The binding site on this target, a phosphomevalonate dehydratase small subunit-like domain-containing protein from the Bacteroidota/Chlorobiota group, poses a problem of mixed chemistry. Its largely helical surface sets aliphatic, methionine and aromatic side chains beside a glutamate and a lysine, so a binder has to cover nonpolar surface while accommodating charge. All structures were computed, and each effect on binding reflects how a structure prediction model scored the interface, not a measurement.

Target sequence: MKNFNVRKIVRGNVSGEAVVLPGSFSFLGDVDMNTSEIISADSPEKGNFIKDKILIYKDTKGSSGGMVVLMTMAKKGIAPKAIATVKPVDYNLAEGAILTKVPFVCEPDGDILNEIKTGDFVYFNSDEGIISVD

Starting minibinder of 65 residues: MSELARMLKVLEDLSKILVKMIIEGGDSEIYKIAVAMLEFLAEFEEDLYEAFYREVEEERRRRRR

Structure prediction before any mutation:
């Protein structure tokens, strides 16, 4: 089992299937907030759904918008189960995660984007600041 | 555009301070107040973000012509 230490933003312990995006992600532009489908043409995960997934990516790109989209998706019951980013916290996304109680961590101490693959089962322990994969 | 962007910037700055207090703070009373303030502000932020992103989409369309 591989463990990554992470910075805790919103606490919560969950487990589930990972969706891993190798670069930047925008909740406003890269996902359909009515379905949770990844819609950006240049995404390697285009057509996958982030509902109930452990969403892992590099950083939040573009203008602020993560709070609104995340809140909308949470109201519809289609939010990600948890979020991890490599880069430091985006405060707008953190606001949305706080308000929706979606577990959120950042700044892993390893190469999480290459060591976790889409489809892997991930143990997300933001209470203790640990993400684990087999 | 500039008025919506200015209003959104002010709310984003306030929300950022509150989020930092929640993430970095240890006092349970400050945490509770910060969360309550965020919940109150979220109602206004949703309306302003919707209007802002509608304007951004219109600007993108104009640039692509």
């Amino acid at each position: 089992m591989k463990n990554f230490n992470v910075r805790k933003i919103v606490r919560g312990n969950v487990s589930g299937e990972a969706v891993v995006l190798p670069g930047s992600f925008s909740f406003l532009g890269d996902v359909d907030m009515n379905t949770s489908e990844i819609i950006s043409a240049d995404s390697p995960e285009k057509g996958n759904f982030i509902k109930d997934k452990i969403l892992i990516y590099k950083d939040t790109k573009g203008s602020s918008g993560g709070m609104v989209v995340l809140m909308t998706m949470a109201k519809k019951g289609i939010a990600p189960k948890a979020i991890a980013t490599v880069k430091p916290v985006d405060y707008n996304l953190a606001e949305g995660a706080i308000l929706t109680k979606v577990p959120f961590v950042c700044e892993p101490d390893g190469d999480i984007l290459n060591e976790i693959k889409t489809g892997d089962f991930v143990y997300f322990n933001s209470d203790e600041g640990i993400i684990s994969v087999d | 555009m500039s008025e919506l962007a200015r209003m959104l910037k002010v709310l984003e700055d306030l929300s950022k301070i509150l989020v930092k207090m929640i993430i970095e703070g240890g006092d349970s009373e400050i945490y509770k107040i910060a969360v309550a303030m965020l919940e109150f502000l979220a109602e206004f932020e949703e309306d302003l973000y919707e209007a802002f992103y509608r304007e951004v989409e219109e600007e993108r369309r104009r640039r692509r012509r």

The binder initially faced the site with two helices. Helix 1 lay against target I9, Y91, E95 and I98, while helix 2 ran from target L99 past M71 and K75 to V68 and L28. Every change was made in the binder, and each variant was built from and compared with the parent sequence, the best design at that point.

## Variant 1: E39Y

E39Y left predicted binding essentially unchanged and was not kept. The glutamate in helix 2 had rested against target L99, and tyrosine did the same. An aromatic ring can suit a leucine neighbour, but here it reached no new partner.

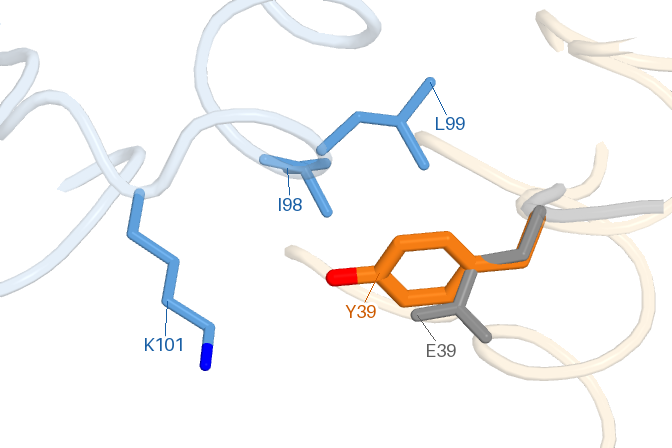
E39Y near target I98, L99 and K101, with the old side chain in gray, the new one in orange and target residues in blue. These views use one predicted model apiece and draw its polar contacts as dashes; the text counts only contacts that most of the models share.

## Variant 2: I23R, E24M, E45D

Together, I23R, E24M and E45D were predicted to diminish binding sharply and were discarded. The variant could not be placed reliably on the target. In the parent, binder I23 had touched target I9 and Y91, E24 had grazed target R7, and E45 had lain on target M67. Arginine may have been a poor match for the nonpolar surroundings of position 23, but the changes were not separated.

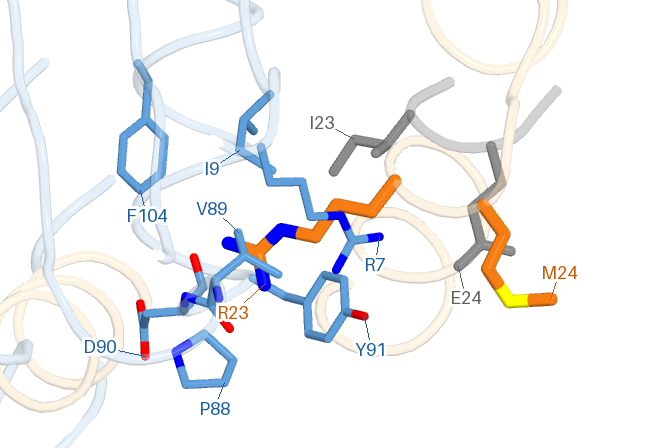
I23R and E24M overlaid on the parent's pose, near target R7, I9 and Y91.

## Variant 3: E45Q

With E45Q, the modelled interaction got stronger, and the variant became the parent sequence. Binder E45, in helix 2, had lain against target M67 with its negative charge close to that of target E95. Glutamine preserved the M67 contact and hydrogen-bonded to E95. A neutral amide of the same length probably helped by turning repulsion into attraction.

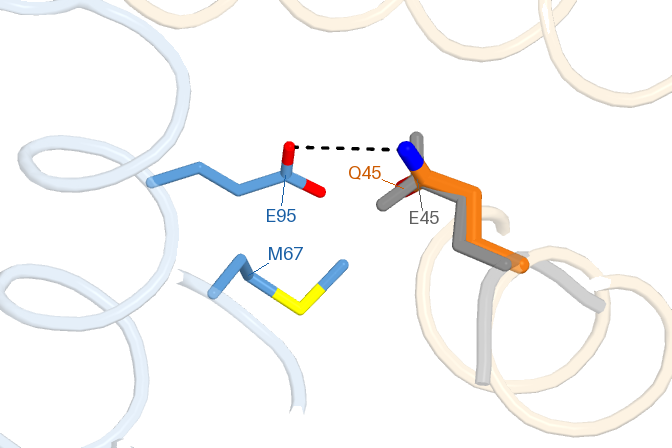
E45Q beside target M67 and E95.

## Variant 4: V35I, Y49Q, E50F, Y53W

The helix 2 changes V35I, Y49Q, E50F and Y53W were jointly superior by the score, and all were carried forward. Binder positions 35, 50 and 53 had lacked stable target contacts in the parent's model. Now F50 met target V68, W53 covered target L28, V68 and V69, and I35 brushed target I98. Binder Q49 took over the tyrosine's contacts with target G65 and V68, while binder E12 lost a hydrogen bond to target S64. Aromatic coverage of an aliphatic patch was a plausible source of the gain, although this variant could not apportion credit.

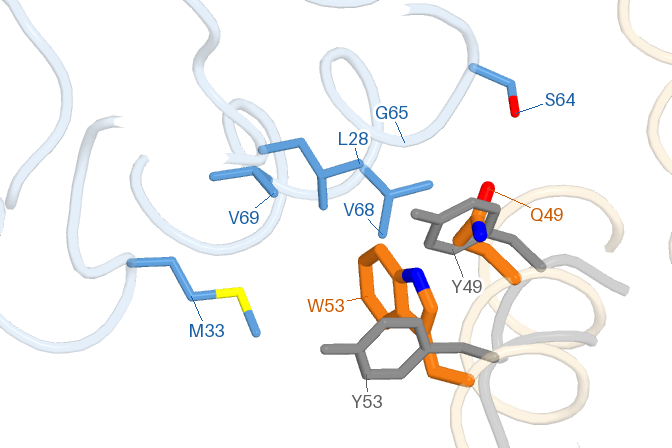
Y49Q and Y53W near target L28, G65, V68 and V69.

## Variant 5: L38N, A42F, Q45N

Predicted binding was far weaker with L38N, A42F and Q45N, and the set was rejected. No dependable binding geometry emerged. In the parent, binder L38 had lain on target E95, A42 on target M71, and Q45 on target M67 with its hydrogen bond to E95. Added polarity at position 38, crowding at 42 or shorter reach at 45 could each have contributed.

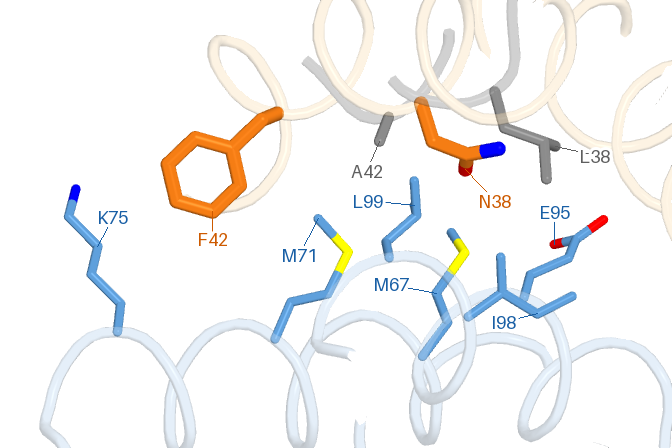
L38N and A42F near target M71, E95, I98 and L99.

## Variant 6: F50V

The F50V variant was expected to be a weaker binder, so phenylalanine stayed. Its ring had rested on target V68, whereas valine made no lasting contact with the target. Nonpolar character alone was apparently insufficient at this helix 2 position, which also seemed to need reach.

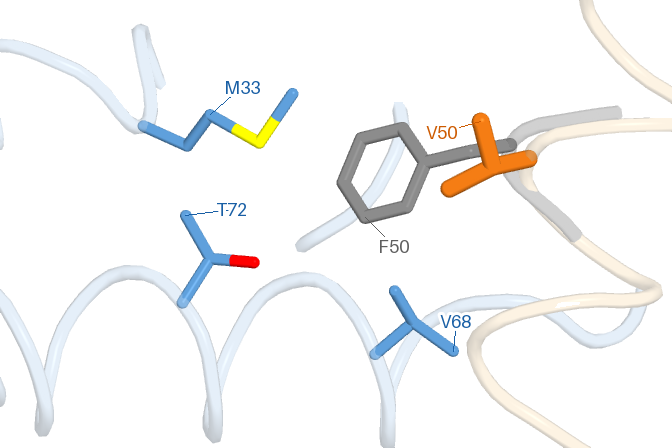
F50V near target M33, V68 and T72.

## Variant 7: I23A, A42V, E46R

Combining I23A, A42V and E46R was predicted to diminish binding greatly, and none was retained. Binder A23 kept target I9 but lost Y91, while V42 added target L99 to the existing M71 contact. Binder R46 still touched target V68 but gave up M71 and the salt bridge to K75. Elsewhere, binder L38 gained target I98, and binder E12 and Q49 lost target S64 and G65, respectively. Charge reversal near a lysine was a reasonable suspect, though it was not tested alone.

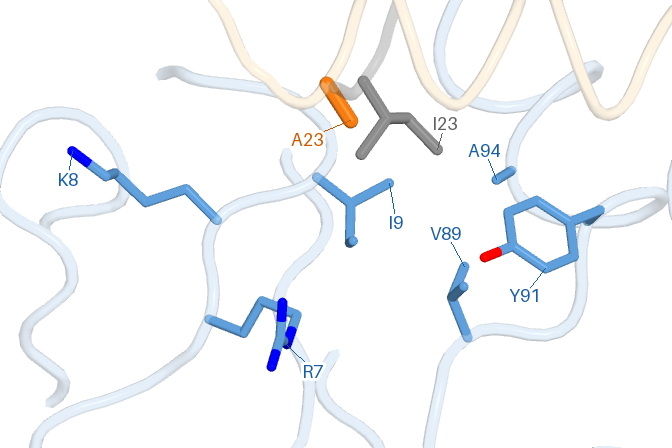
I23A near target I9, V89 and Y91.

## Variant 8: V19A

V19A weakened the modelled interaction and was dropped. The helix 1 valine had nestled among target Y91, E95 and I98, and alanine reached only E95. Binder K16 and I23 gained contacts with target N92 and I98, respectively, and binder E24 hydrogen-bonded to target Y91. These additions apparently could not replace the valine's nonpolar packing.

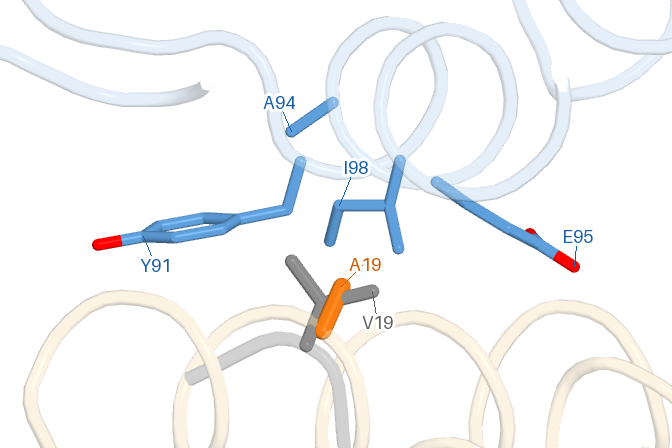
V19A among target Y91, A94, E95 and I98.

## Variant 9: I23L

I23L was level with the parent sequence by the score and was not adopted. Leucine, an equally nonpolar isomer, kept the contacts with target I9 and Y91. Binder Q49 gained a hydrogen bond to the backbone of target G65, while binder I22 lost touch with target I98.

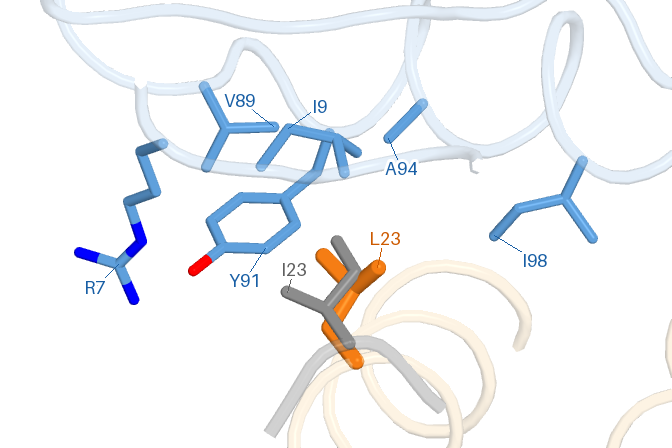
I23L near target I9, Y91 and I98.

## Variant 10: K20T

K20T had no appreciable effect on predicted binding, and lysine was retained. The long helix 1 side chain had lain against target Y91, which threonine only skimmed. Binder Q49 also lost its contact with target G65. Neither contact appeared essential.

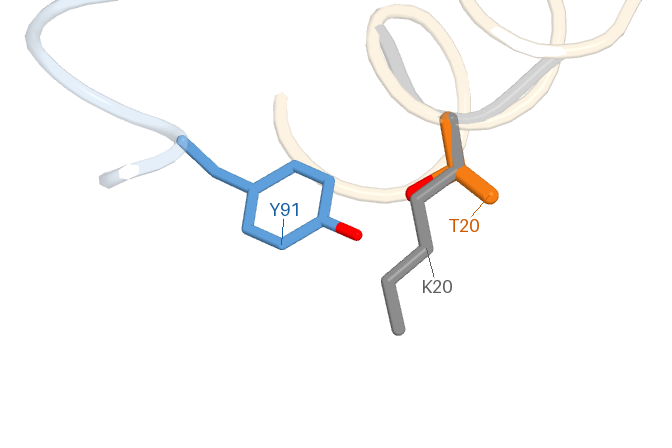
K20T beside target Y91.

## Variant 11: Y31R

Y31R was predicted to boost binding and entered the parent sequence. Neither tyrosine nor arginine at this helix 2 position touched the target consistently, so the contacts did not explain the gain. An effect on the binder's own fold or overall charge was possible.

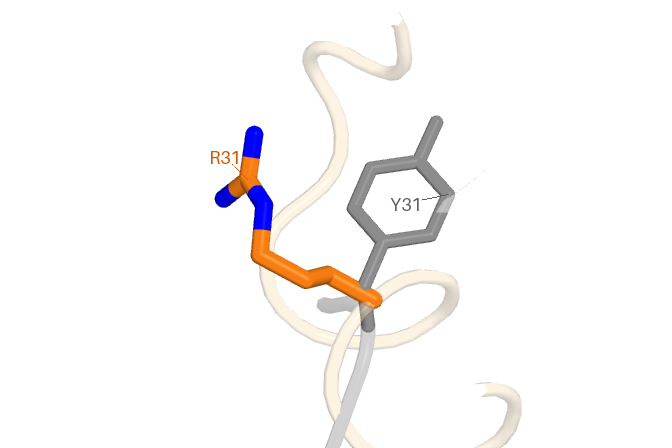
Y31R, with no target residue close enough to be drawn.

## Variant 12: I23L

Tried again in the parent carrying R31, I23L left the modelled interaction about as strong and was again set aside. This time leucine kept target I9 but not Y91, suggesting that the Y91 contact from this position was dispensable.

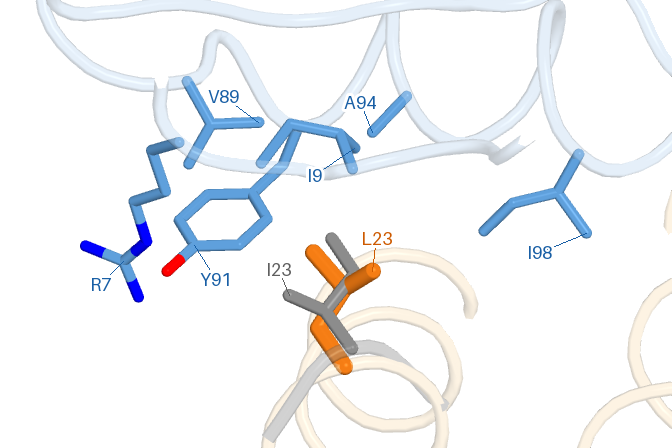
I23L with target I9, V89 and Y91.

## Variant 13: E12Q, I23V, E39D, F50Q

The combination of E12Q, I23V, E39D and F50Q was inferior by the score and went no further. Binder Q12 hydrogen-bonded to target S64, which the glutamate had only grazed. However, binder V23 lost target Y91, D39 scarcely reached target L99, and Q50 scarcely reached target V68. Binder E46 also lost target V68, and Q49 and W53 lost target G65. Thinner coverage of V68 echoed F50V, but the accompanying changes left the cause open.

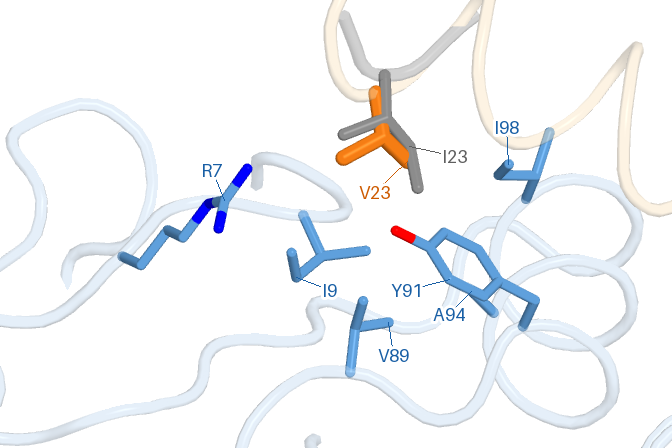
I23V near target I9, V89 and Y91.

## Variant 14: V19N

V19N made predicted binding much weaker and was rejected. Asparagine still touched target Y91 and E95 and added a hydrogen bond to the Y91 backbone, but it lost target I98. Burying an amide costs it its bonds to water, which the new bond probably did not repay. As with V19A, the result suggested a need for nonpolar bulk here.

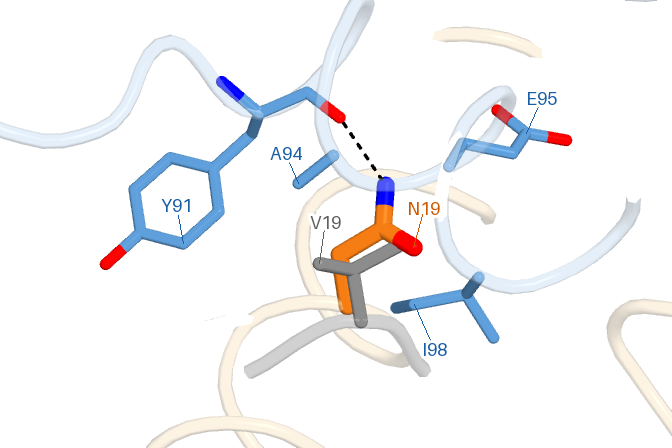
V19N among target Y91, E95 and I98.

## Variant 15: E24F

The E24F variant was expected to bind about as well as the parent sequence and was not kept. The helix 1 glutamate had only brushed target R7 and Y91, whereas phenylalanine settled against Y91. Aromatic contact at this peripheral position seemed to add little.

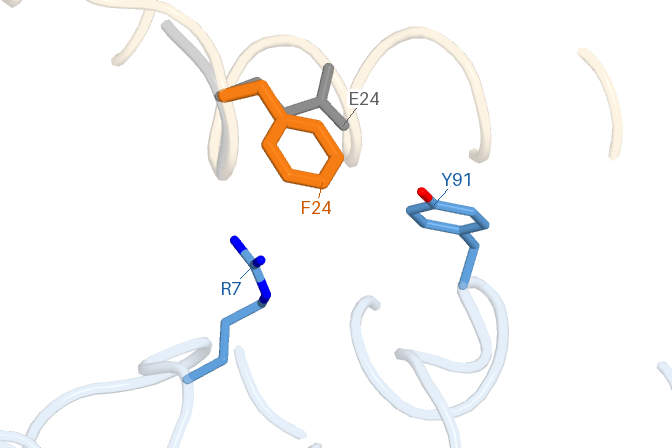
E24F near target R7 and Y91.

## Variant 16: A42V, Q45P, E46N, W53Y

With A42V, Q45P, E46N and W53Y, the modelled interaction got far weaker, and all were discarded. The variant's placement was too uncertain to assign contacts. In the parent, binder A42 had touched target M71, Q45 had bonded to target E95, E46 had paired with target K75, and W53 had covered target L28, G65 and V68. Proline may have disrupted helix 2, and asparagine could not form a salt bridge, but no single cause was established.

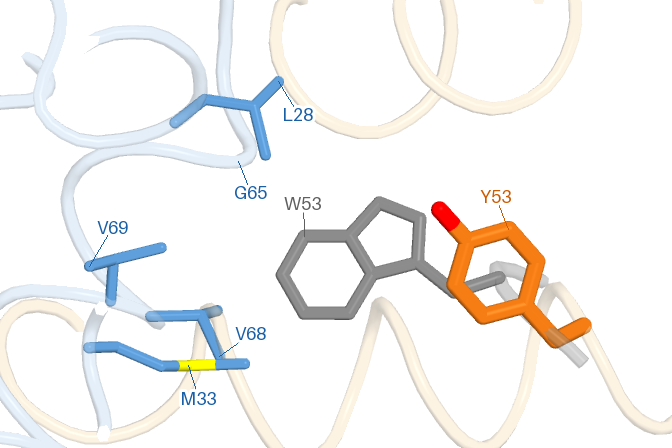
W53Y overlaid on the parent's pose, near target L28, G65, V68 and V69.

## Variant 17: S15T

Predicted binding held steady with S15T, which was not carried forward. Threonine preserved the helix 1 serine's hydrogen bond to target E95 and also packed against that residue, while binder I23 gained target V89. The extra methyl group appeared to be tolerated without benefit.

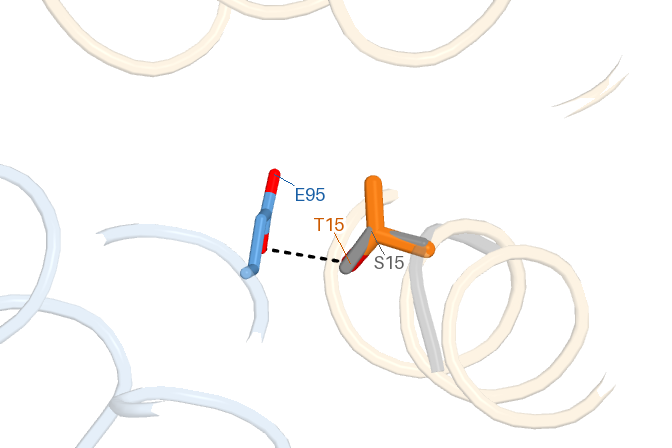
S15T beside target E95.

## Variant 18: V19I, A42E, E46K

V19I, A42E and E46K together were far inferior by the score and were abandoned. The model found no reliable arrangement for the complex. Isoleucine enlarged the side chain that had fitted among target Y91, E95 and I98, glutamate put charge where alanine had met target M71, and lysine replaced the acidic partner of target K75. Any of these could have been responsible.

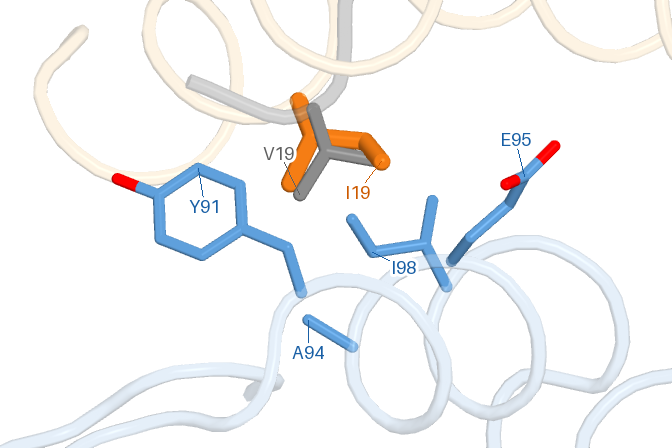
V19I among target Y91, A94, E95 and I98.

## Variant 19: L14I, S15A, E39K

L14I, S15A and E39K were jointly predicted to boost binding and were carried forward. Binder position 14 remained without a stable target contact. Binder A15 only grazed target E95, giving up the serine's hydrogen bond, and K39 lay on target L99 as the glutamate had. Binder W53 lost target G65. These contacts did not account for the gain, although alanine's preference for helices or the shift in charge might have contributed.

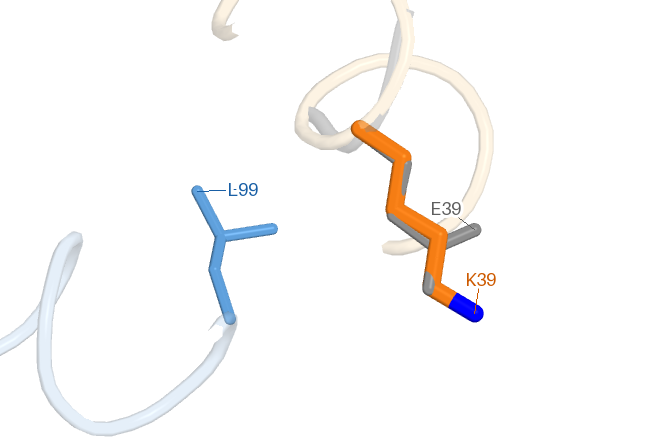
E39K beside target L99.

## The resulting design

Variant 19 was the best design overall, with a confidently modelled interface and far stronger predicted binding than the start. It carried L14I, S15A, Y31R, V35I, E39K, E45Q, Y49Q, E50F and Y53W.

Final sequence: MSELARMLKVLEDIAKILVKMIIEGGDSEIRKIAIAMLKFLAEFQEDLQFAFWREVEEERRRRRR

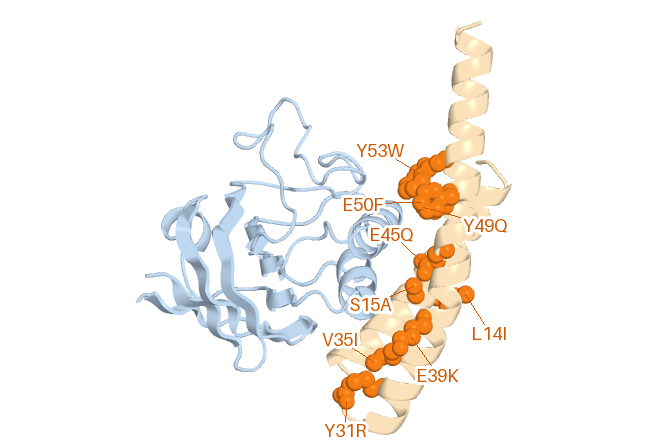
The final complex, with the target in pale blue, the binder in pale orange and side chains that differ from the start as orange spheres.

## What the predictions favored

On binder helix 1, the predictions favored valine at position 19, among target Y91, E95 and I98, and either isoleucine or leucine at 23, against target I9. On helix 2, they favored neutral glutamine at 45 to hydrogen-bond with target E95, and a large nonpolar side chain, phenylalanine, at 50 to reach target V68. Tryptophan at 53 covered target L28, V68 and V69, although its benefit was never isolated. Arginine at 31 was preferred for reasons the contacts did not reveal, while positions 15, 20, 24 and 39 tolerated substitution.

The clearest things to avoid were alanine or asparagine at binder position 19, a short side chain at 50, and negative charge at 45. The predictions also supported keeping a small residue at 42 against target M71 and glutamate at 46 opposite target K75. Every variant that altered either had much weaker predicted binding, though always with other changes present.